Side-chain preferences of a minibinder against a Halothiobacillus phosphatase-domain protein

The surface covered by the binder lay mainly along the C-terminal helices and adjoining loops of a phosphotyrosine protein phosphatase I domain-containing protein from Halothiobacillus. It mixed nonpolar side chains with charged and polar ones, and the 76-residue minibinder met it with two helices. All structures described here were predicted, and every judgement of binding was computed from them rather than measured.

Target sequence: MQKSESGKIVNVLFLCVANSARSILAEALLNRWGAGRFRAFSAGQKTEGSEIHPLTLVALEKLGLPSEGLYSKHWSTFLAPEAPKMDMVITVCDTLLNEACPAWPGRPITAHWGVTDPARLAAEHPDQNGTDFFIAAARALEPRIRLLTQLPDYAIEKLHWRDEVTAIGLMNQ

Starting binder sequence: QSAEEWDRKADVQEEILEQALETGNERDVEVTLMLAQYHIEYYFELLNTPEHQRVRRRLQRIIDRFERRLARARAQ

Folding the sequences together gives this model.
């Protein structure tokens, strides 16, 4: 497990519309791969009545990723004065671009890492195991997250992080 | 950042490259190679210790090998 040279933890917020699948999977993956250097969060644009999708929880279990502390929440949680300040905000659903997001405190690095909606795929293919689409979404996110966790120390190499995080988003869904 | 840390980063990049080629994911190979080249160009410019130069050469060998493998896959 790699620690930051300055002791600074890089706070990363993953966003999706409902905060029920892709952003939850991304949060869990960064907690796994980024421990010691990163702290992951997730939120959604339209989370009224939303919960973590049951198949997200099944996928987390099959992938051996802890689900403790994960829950669906509205992105306004991170606009509050007492909320942790984000260093980075990454949108992970196809239909939510950073331009649609509020102005985040602290002017984080923003990037778009779109991933195909596993819940929509499961609904469109009822003859297949729906959990497999959620595992596939996690597998699309995992190499992006692993590359993110391998970037040089933010405090030293800050000028290059924006370009590298954007480039990581070019990877396939 | 130490040479050992860069070696560990190269391990992760190589694993991702191998998996991407195994699954036919040429875009992921291309993006991962672009990042490796970026690391050589922008982070190793002033890292002149023998240990860092060994890692730089390792990264270049990874890039060269996977560029050739990607080119072969695309010629199919």
């Amino acid at each position: 497990m790699q620690k930051s040279e300055s002791g600074k933890i890089v706070n990363v917020l993953f966003l999706c519309v409902a905060n029920s699948a892709r952003s939850i999977l991304a949060e869990a993956l960064l907690n796994r791969w980024g421990a010691g250097r990163f702290r992951a969060f997730s939120a959604g644009q339209k989370t009224e009545g939303s919960e973590i999708h049951p198949l997200t929880l099944v996928a987390l279990e099959k992938l051996g990723l802890p689900s403790e502390g994960l829950y669906s929440k509205h992105w306004s949680t991170f606009l509050a004065p007492e909320a942790p300040k984000m260093d980075m905000v990454i949108t992970v659903c196809d239909t939510l671009l950073n331009e649609a997001c509020p102005a985040w405190p602290g002017r984080p690095i923003t990037a778009h890492w779109g991933v195909t909606d596993p819940a929509r795929l499961a609904a469109e293919h009822p003859d297949q195991n729906g959990t497999d689409f959620f595992i596939a979404a996690a597998r699309a996110l995992e190499p992006r997250i692993r590359l993110l966790t391998q970037l040089p120390d933010y405090a030293i190499e800050k000028l290059h992080w924006r370009d590298e995080v954007t480039a990581i988003g070019l990877m396939n869904q | 950042q130490s040479a050992e840390e860069w070696d560990r980063k190269a391990d992760v990049q190589e694993e991702i490259l191998e998996q991407a080629l195994e699954t036919g994911n040429e875009r992921d190979v291309e993006v991962t190679l672009m990042l490796a080249q970026y690391h050589i160009e922008y982070y190793f410019e002033l890292l002149n210790t023998p240990e860092h130069q060994r890692v730089r050469r390792r990264l270049q060998r990874i890039i060269d090998r996977f560029e050739r493998r990607l080119a072969r896959a695309r010629a199919q």

The binder's first helix ran past target P143, R146, L147, Q150 and P152, while its second covered the target from E157 to N172. Each round mutated the incumbent, meaning the best design up to that point.

The first round introduced E15->D in the first helix, and the variant was predicted to bind about as well as the incumbent. Aspartate is one methylene shorter than glutamate, yet it preserved the salt bridge to target R146, suggesting that either reach sufficed. The starting design was retained.

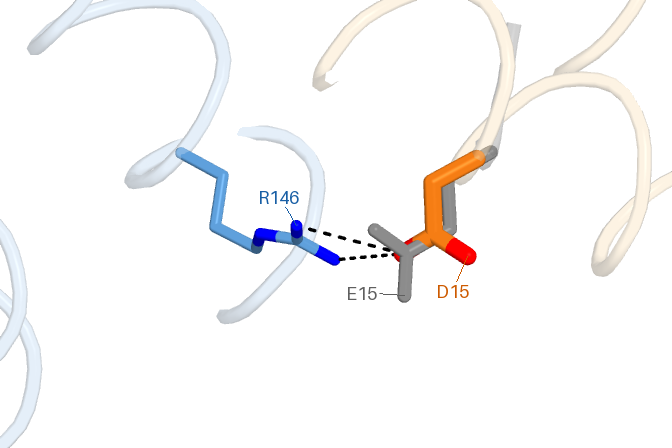
Binder mutation E15->D is shown beside target R146, with the old side chain in gray, the new one in orange and the target in blue. Here and below, any dashes link polar atoms that lie close in one sampled model; a bond that most other predictions lack is treated as absent in the text.

With R27->Q, in the second helix, the modelled interface bound far worse. Glutamine kept the hydrogen bond to the backbone of target L170 and the contact with N172, but no longer rested against M171. Arginine's length or charge may have mattered, and a new contact between binder L35 and target I168 did not compensate.

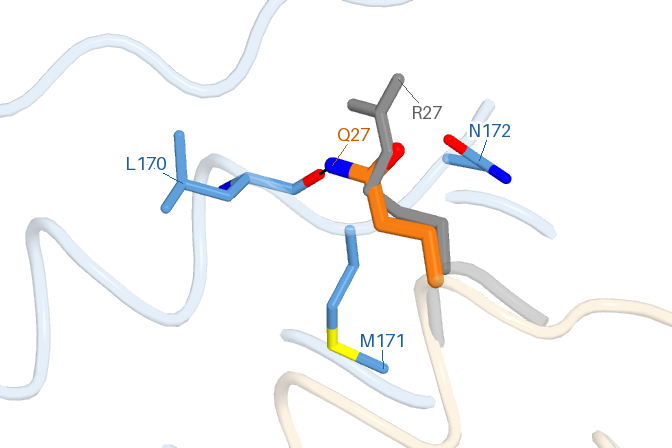
Binder mutation R27->Q is shown with target L170, M171 and N172.

The third round made K9->R in the first helix, and the variant was expected to outperform the incumbent. Like lysine, arginine lay against target Q150 and hydrogen-bonded to its backbone, despite the nearby positive charge of target R37. It also reached target P152, plausibly because its broad guanidinium group offered more packing surface. This variant became the incumbent.

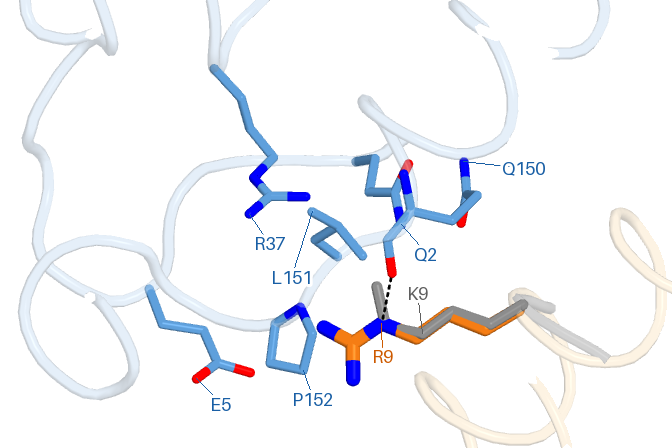
Binder mutation K9->R is shown with target R37, Q150, L151 and P152.

In silico, the next mutation, R9->Y, lowered affinity sharply. Tyrosine removed the like-charge pairing with target R37 and still touched Q150, but gave up both the backbone hydrogen bond and the contact with P152. Those interactions apparently outweighed any relief from repulsion.

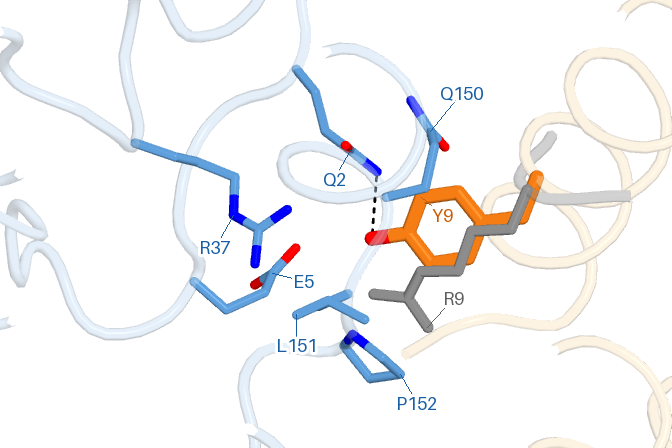
Binder mutation R9->Y is shown among target R37, Q150, L151 and P152.

Against the incumbent, the R9->I variant was predicted to be the weaker binder. The short, branched isoleucine retained only the packing against target Q150, having no side-chain donor to offer its backbone. Farther away, binder Y38 lost its hydrogen bond and packing with target H160, so the cost may not have been wholly local.

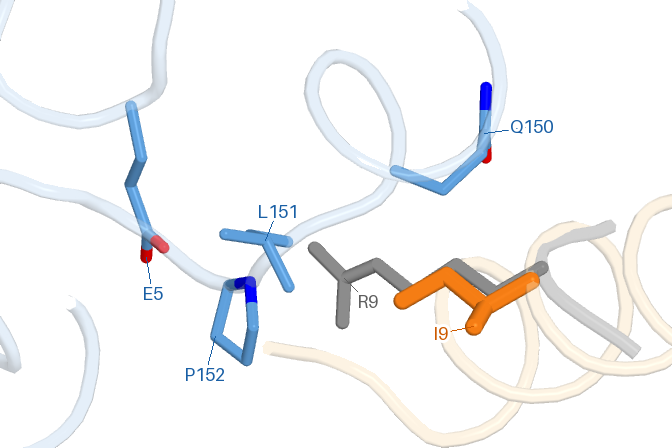
Binder mutation R9->I is shown near target Q150, L151 and P152.

For N25->Y, in the loop between the binder's first two helices, computed binding was worse. Asparagine had rested against target N172 and hydrogen-bonded to it, whereas tyrosine only grazed it. A compact amide seemed to suit this polar partner better than a bulky ring.

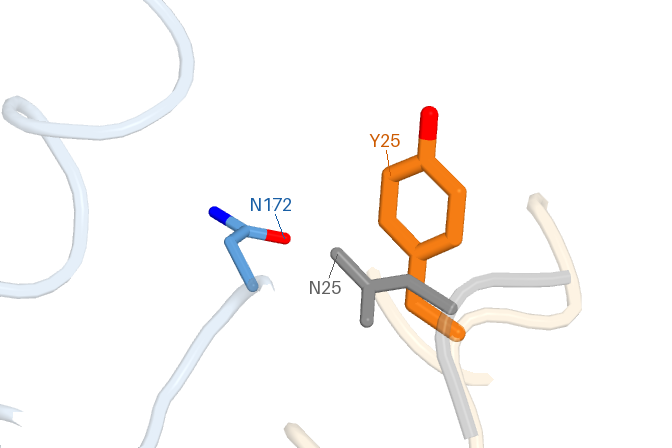
Binder mutation N25->Y is shown next to target N172.

The seventh round placed V31->E in the second helix, leaving the incumbent much the better binder in the prediction. Valine had occupied a nonpolar patch formed by target L170 and M171. The variant adopted a different pose, in which glutamate contacted target R144 and formed a salt bridge with it. The cost of burying a carboxylate on that patch probably disfavored the original arrangement.

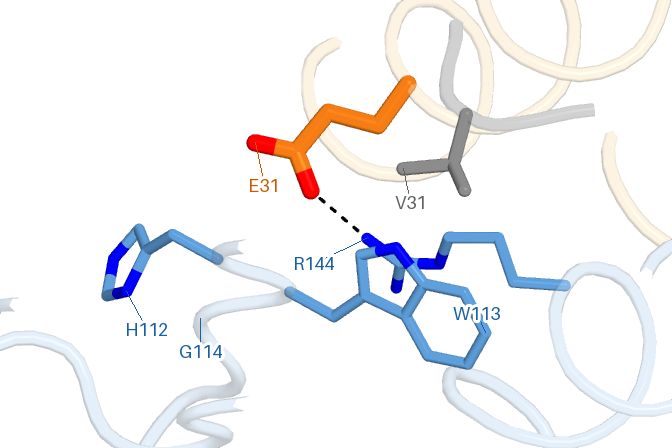
Binder mutation V31->E is shown with target H112, W113, G114 and R144, the old binder being laid onto the new pose.

R9->Q was expected to reduce affinity substantially. Glutamine preserved both the packing against target Q150 and the hydrogen bond to its backbone, but did not reach P152. That hydrogen bond was therefore insufficient by itself, and arginine's advantage more likely involved its length and flat, charged tip.

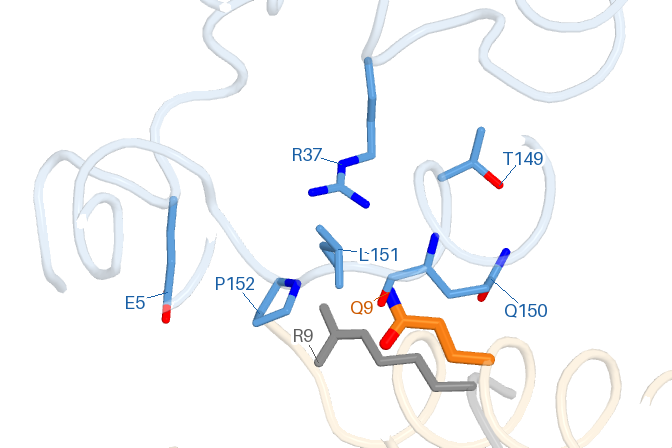
Binder mutation R9->Q is shown with target R37, T149, Q150 and P152.

The ninth round combined Q1->E/E5->V/Y38->N and gave a stronger predicted binder than the incumbent. At the binder's N-terminus, glutamine had touched target E5 in the incumbent. Glutamate kept that contact, added target P152 and hydrogen-bonded to the backbone of target D153, although its charge lay close to both acidic residues. In the first helix, valine at position 5 made no stable target contact, but removed a carboxylate that had sat against target E5.

In the second helix, binder Y38 had hydrogen-bonded to target H160 and packed against H160, D163 and E164. Asparagine merely brushed target E164, which binder Y42 now contacted. The new terminal interactions or reduced repulsion at position 5 may have outweighed these losses, but this round could not apportion the credit. All three mutations joined R9 in the new incumbent.

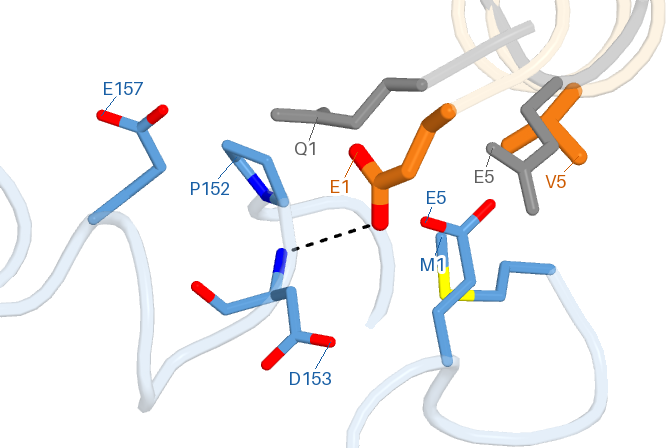
Binder mutations Q1->E/E5->V are shown with target E5, P152, D153 and E157.

With I16->V/R27->K/Y42->I, the modelled interface bound much worse. The smaller V16, in the first helix, kept target L147 but lost P143. Binder K27 touched target L170 in place of N172, and I42 kept target H160 but lost E164. Binder R9 also parted from target P152, while binder T32 gained target L147. Packing thus thinned at several sites, and no single mutation could be blamed.

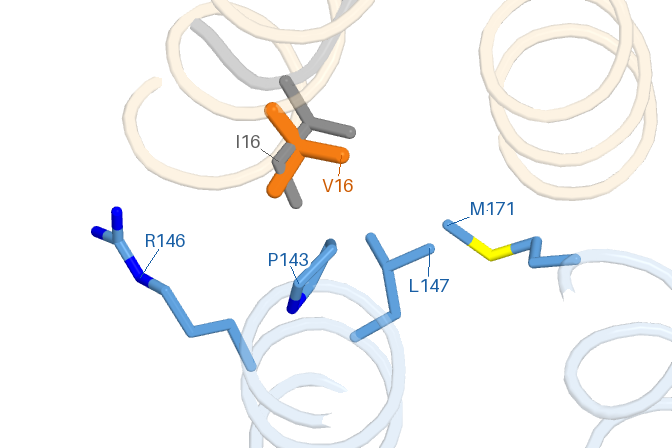
Binder mutation I16->V is shown with target P143, R146, L147 and M171.

The D28->S/M34->Y/Y42->I variant, altered entirely in the second helix, was predicted roughly to match the incumbent. Serine retained aspartate's contact with target M171 and its hydrogen bond to the N172 backbone, and further bonds to N172 formed from binder S28 and R27. Tyrosine at position 34 lay against target A167 as methionine had, and binder T32 gained target L147. Conversely, binder I42 lost target E164, and binder E1 and R9 both lost target P152. Gains and losses may have cancelled, and the incumbent stayed.

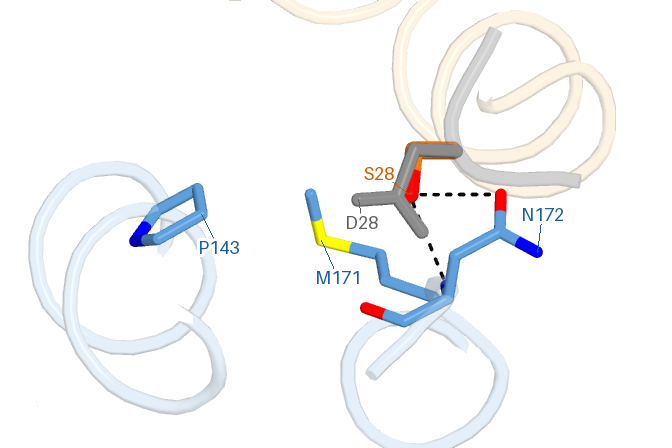
Binder mutation D28->S is shown with target P143, M171 and N172.

In silico, the reversion E1->Q lowered affinity. Glutamine touched target E5, P152 and D153 and avoided the like-charge pairings, but lacked the hydrogen bond to the D153 backbone. This isolated a contribution from binder E1, plausibly because a carboxylate accepts a backbone hydrogen bond more strongly than an amide does.

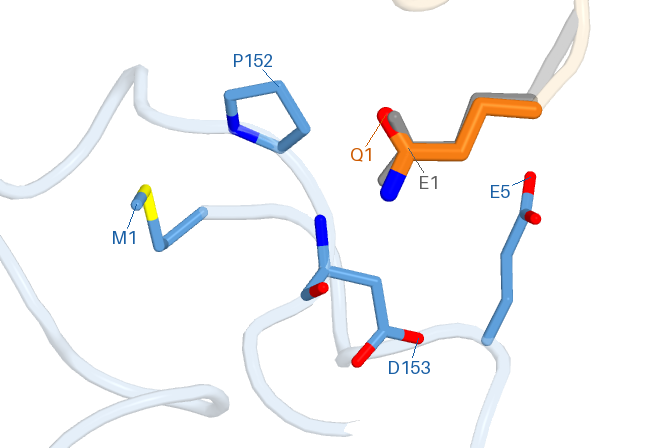
Binder mutation E1->Q is shown with target M1, E5, P152 and D153.

Compared with the incumbent, E1->Q/R9->F/N38->D gave a far weaker predicted binder. Binder Q1 lost the bond to target D153, though a backbone hydrogen bond to target E5 appeared, and F9 retained only packing against target Q150. Binder D38 hydrogen-bonded to target H160 but brought negative charge near E164, while binder Y42 exchanged its contact with target E164 for a hydrogen bond to E157. The earlier results with Q1 and an aromatic residue at position 9 suggested that both contributed, leaving the effect of D38 unresolved.

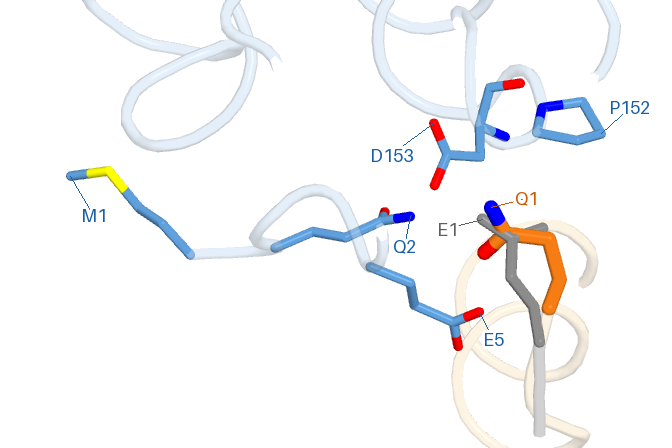
Binder mutation E1->Q is shown among target M1, Q2, E5, P152 and D153.

For E1->Y, computed binding was far worse. Tyrosine made only glancing contact with target E5, D153 and E157, giving up glutamate's packing and its hydrogen bond to the target backbone. Binder Y42 also lost target E164. The large ring apparently found no snug site among these acidic residues.

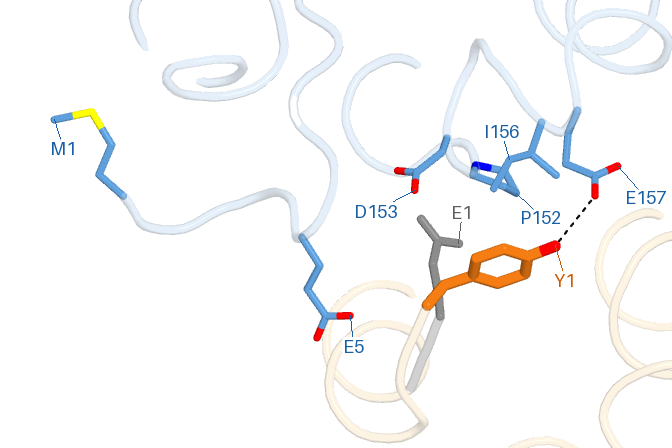
Binder mutation E1->Y is shown with target E5, P152, D153 and E157.

The fifteenth round introduced I16->F, and the incumbent was expected to remain the better binder by a wide margin. Phenylalanine kept target P143 and L147 and added R146. However, binder V12 lost target R146, and binder N25 lost both its packing and its hydrogen bond with target N172. The extra bulk may have wedged neighbouring parts of the interface apart.

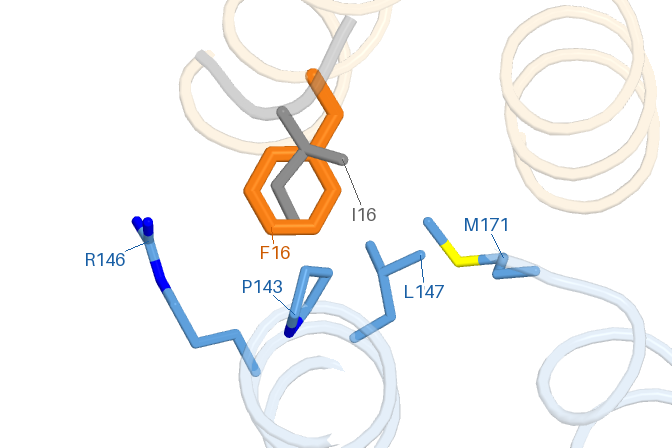
Binder mutation I16->F is shown against target P143, R146, L147 and M171.

R9->K/V12->T/N38->I was predicted to lower affinity greatly. Lysine kept the interactions with target Q150 but lost P152, consistent with the earlier comparison of lysine and arginine. Threonine preserved valine's contacts with target R146 and Q150 while replacing a methyl group with a hydroxyl, which may have been costly to bury. Binder I38 settled against target E164 as binder Y42 lost that contact. The individual effects could not be separated.

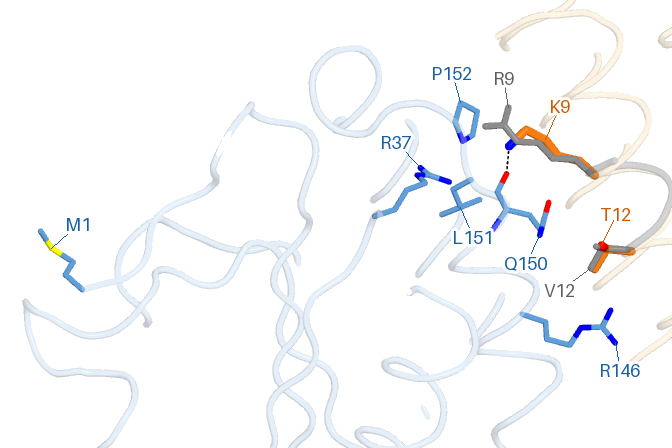
Binder mutations R9->K/V12->T are shown with target R37, R146, Q150 and P152.

The best design overall was the incumbent established in the ninth round, carrying Q1->E/E5->V/K9->R/Y38->N. It was predicted to bind better than the starting design, and its interface was modelled with confidence.

Final binder sequence: ESAEVWDRRADVQEEILEQALETGNERDVEVTLMLAQNHIEYYFELLNTPEHQRVRRRLQRIIDRFERRLARARAQ

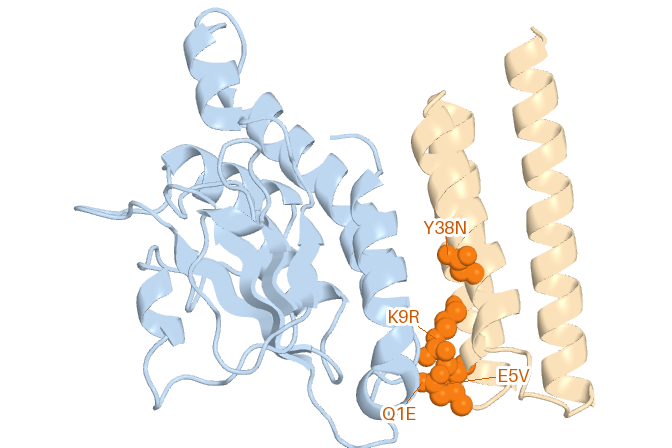
The whole final complex is shown with the target in pale blue, the binder in pale orange and the side chains that differ from the start as orange spheres.

Taken together, the predictions favored a closely fitted nonpolar centre with hydrogen bonds at either end. In the centre, binder I16 met target P143 and L147, V31 met target L170 and M171, and L35 met target L147, E164 and I168. Binder W6, V12, M34, Y42 and Y43 extended the packing, although neither they nor L35 were mutated alone. At binder position 15, either acidic residue served to pair with target R146.

At one end, the predictions favored glutamate at binder position 1 and arginine at position 9, each bonding to the target backbone and touching P152 despite nearby like charges. At the other, they favored asparagine at position 25 and arginine at position 27, which gathered with binder D28 around target N172. They argued against charge at position 31, aromatic bulk at positions 1, 9, 16 and 25, and the shorter replacements tried for either arginine.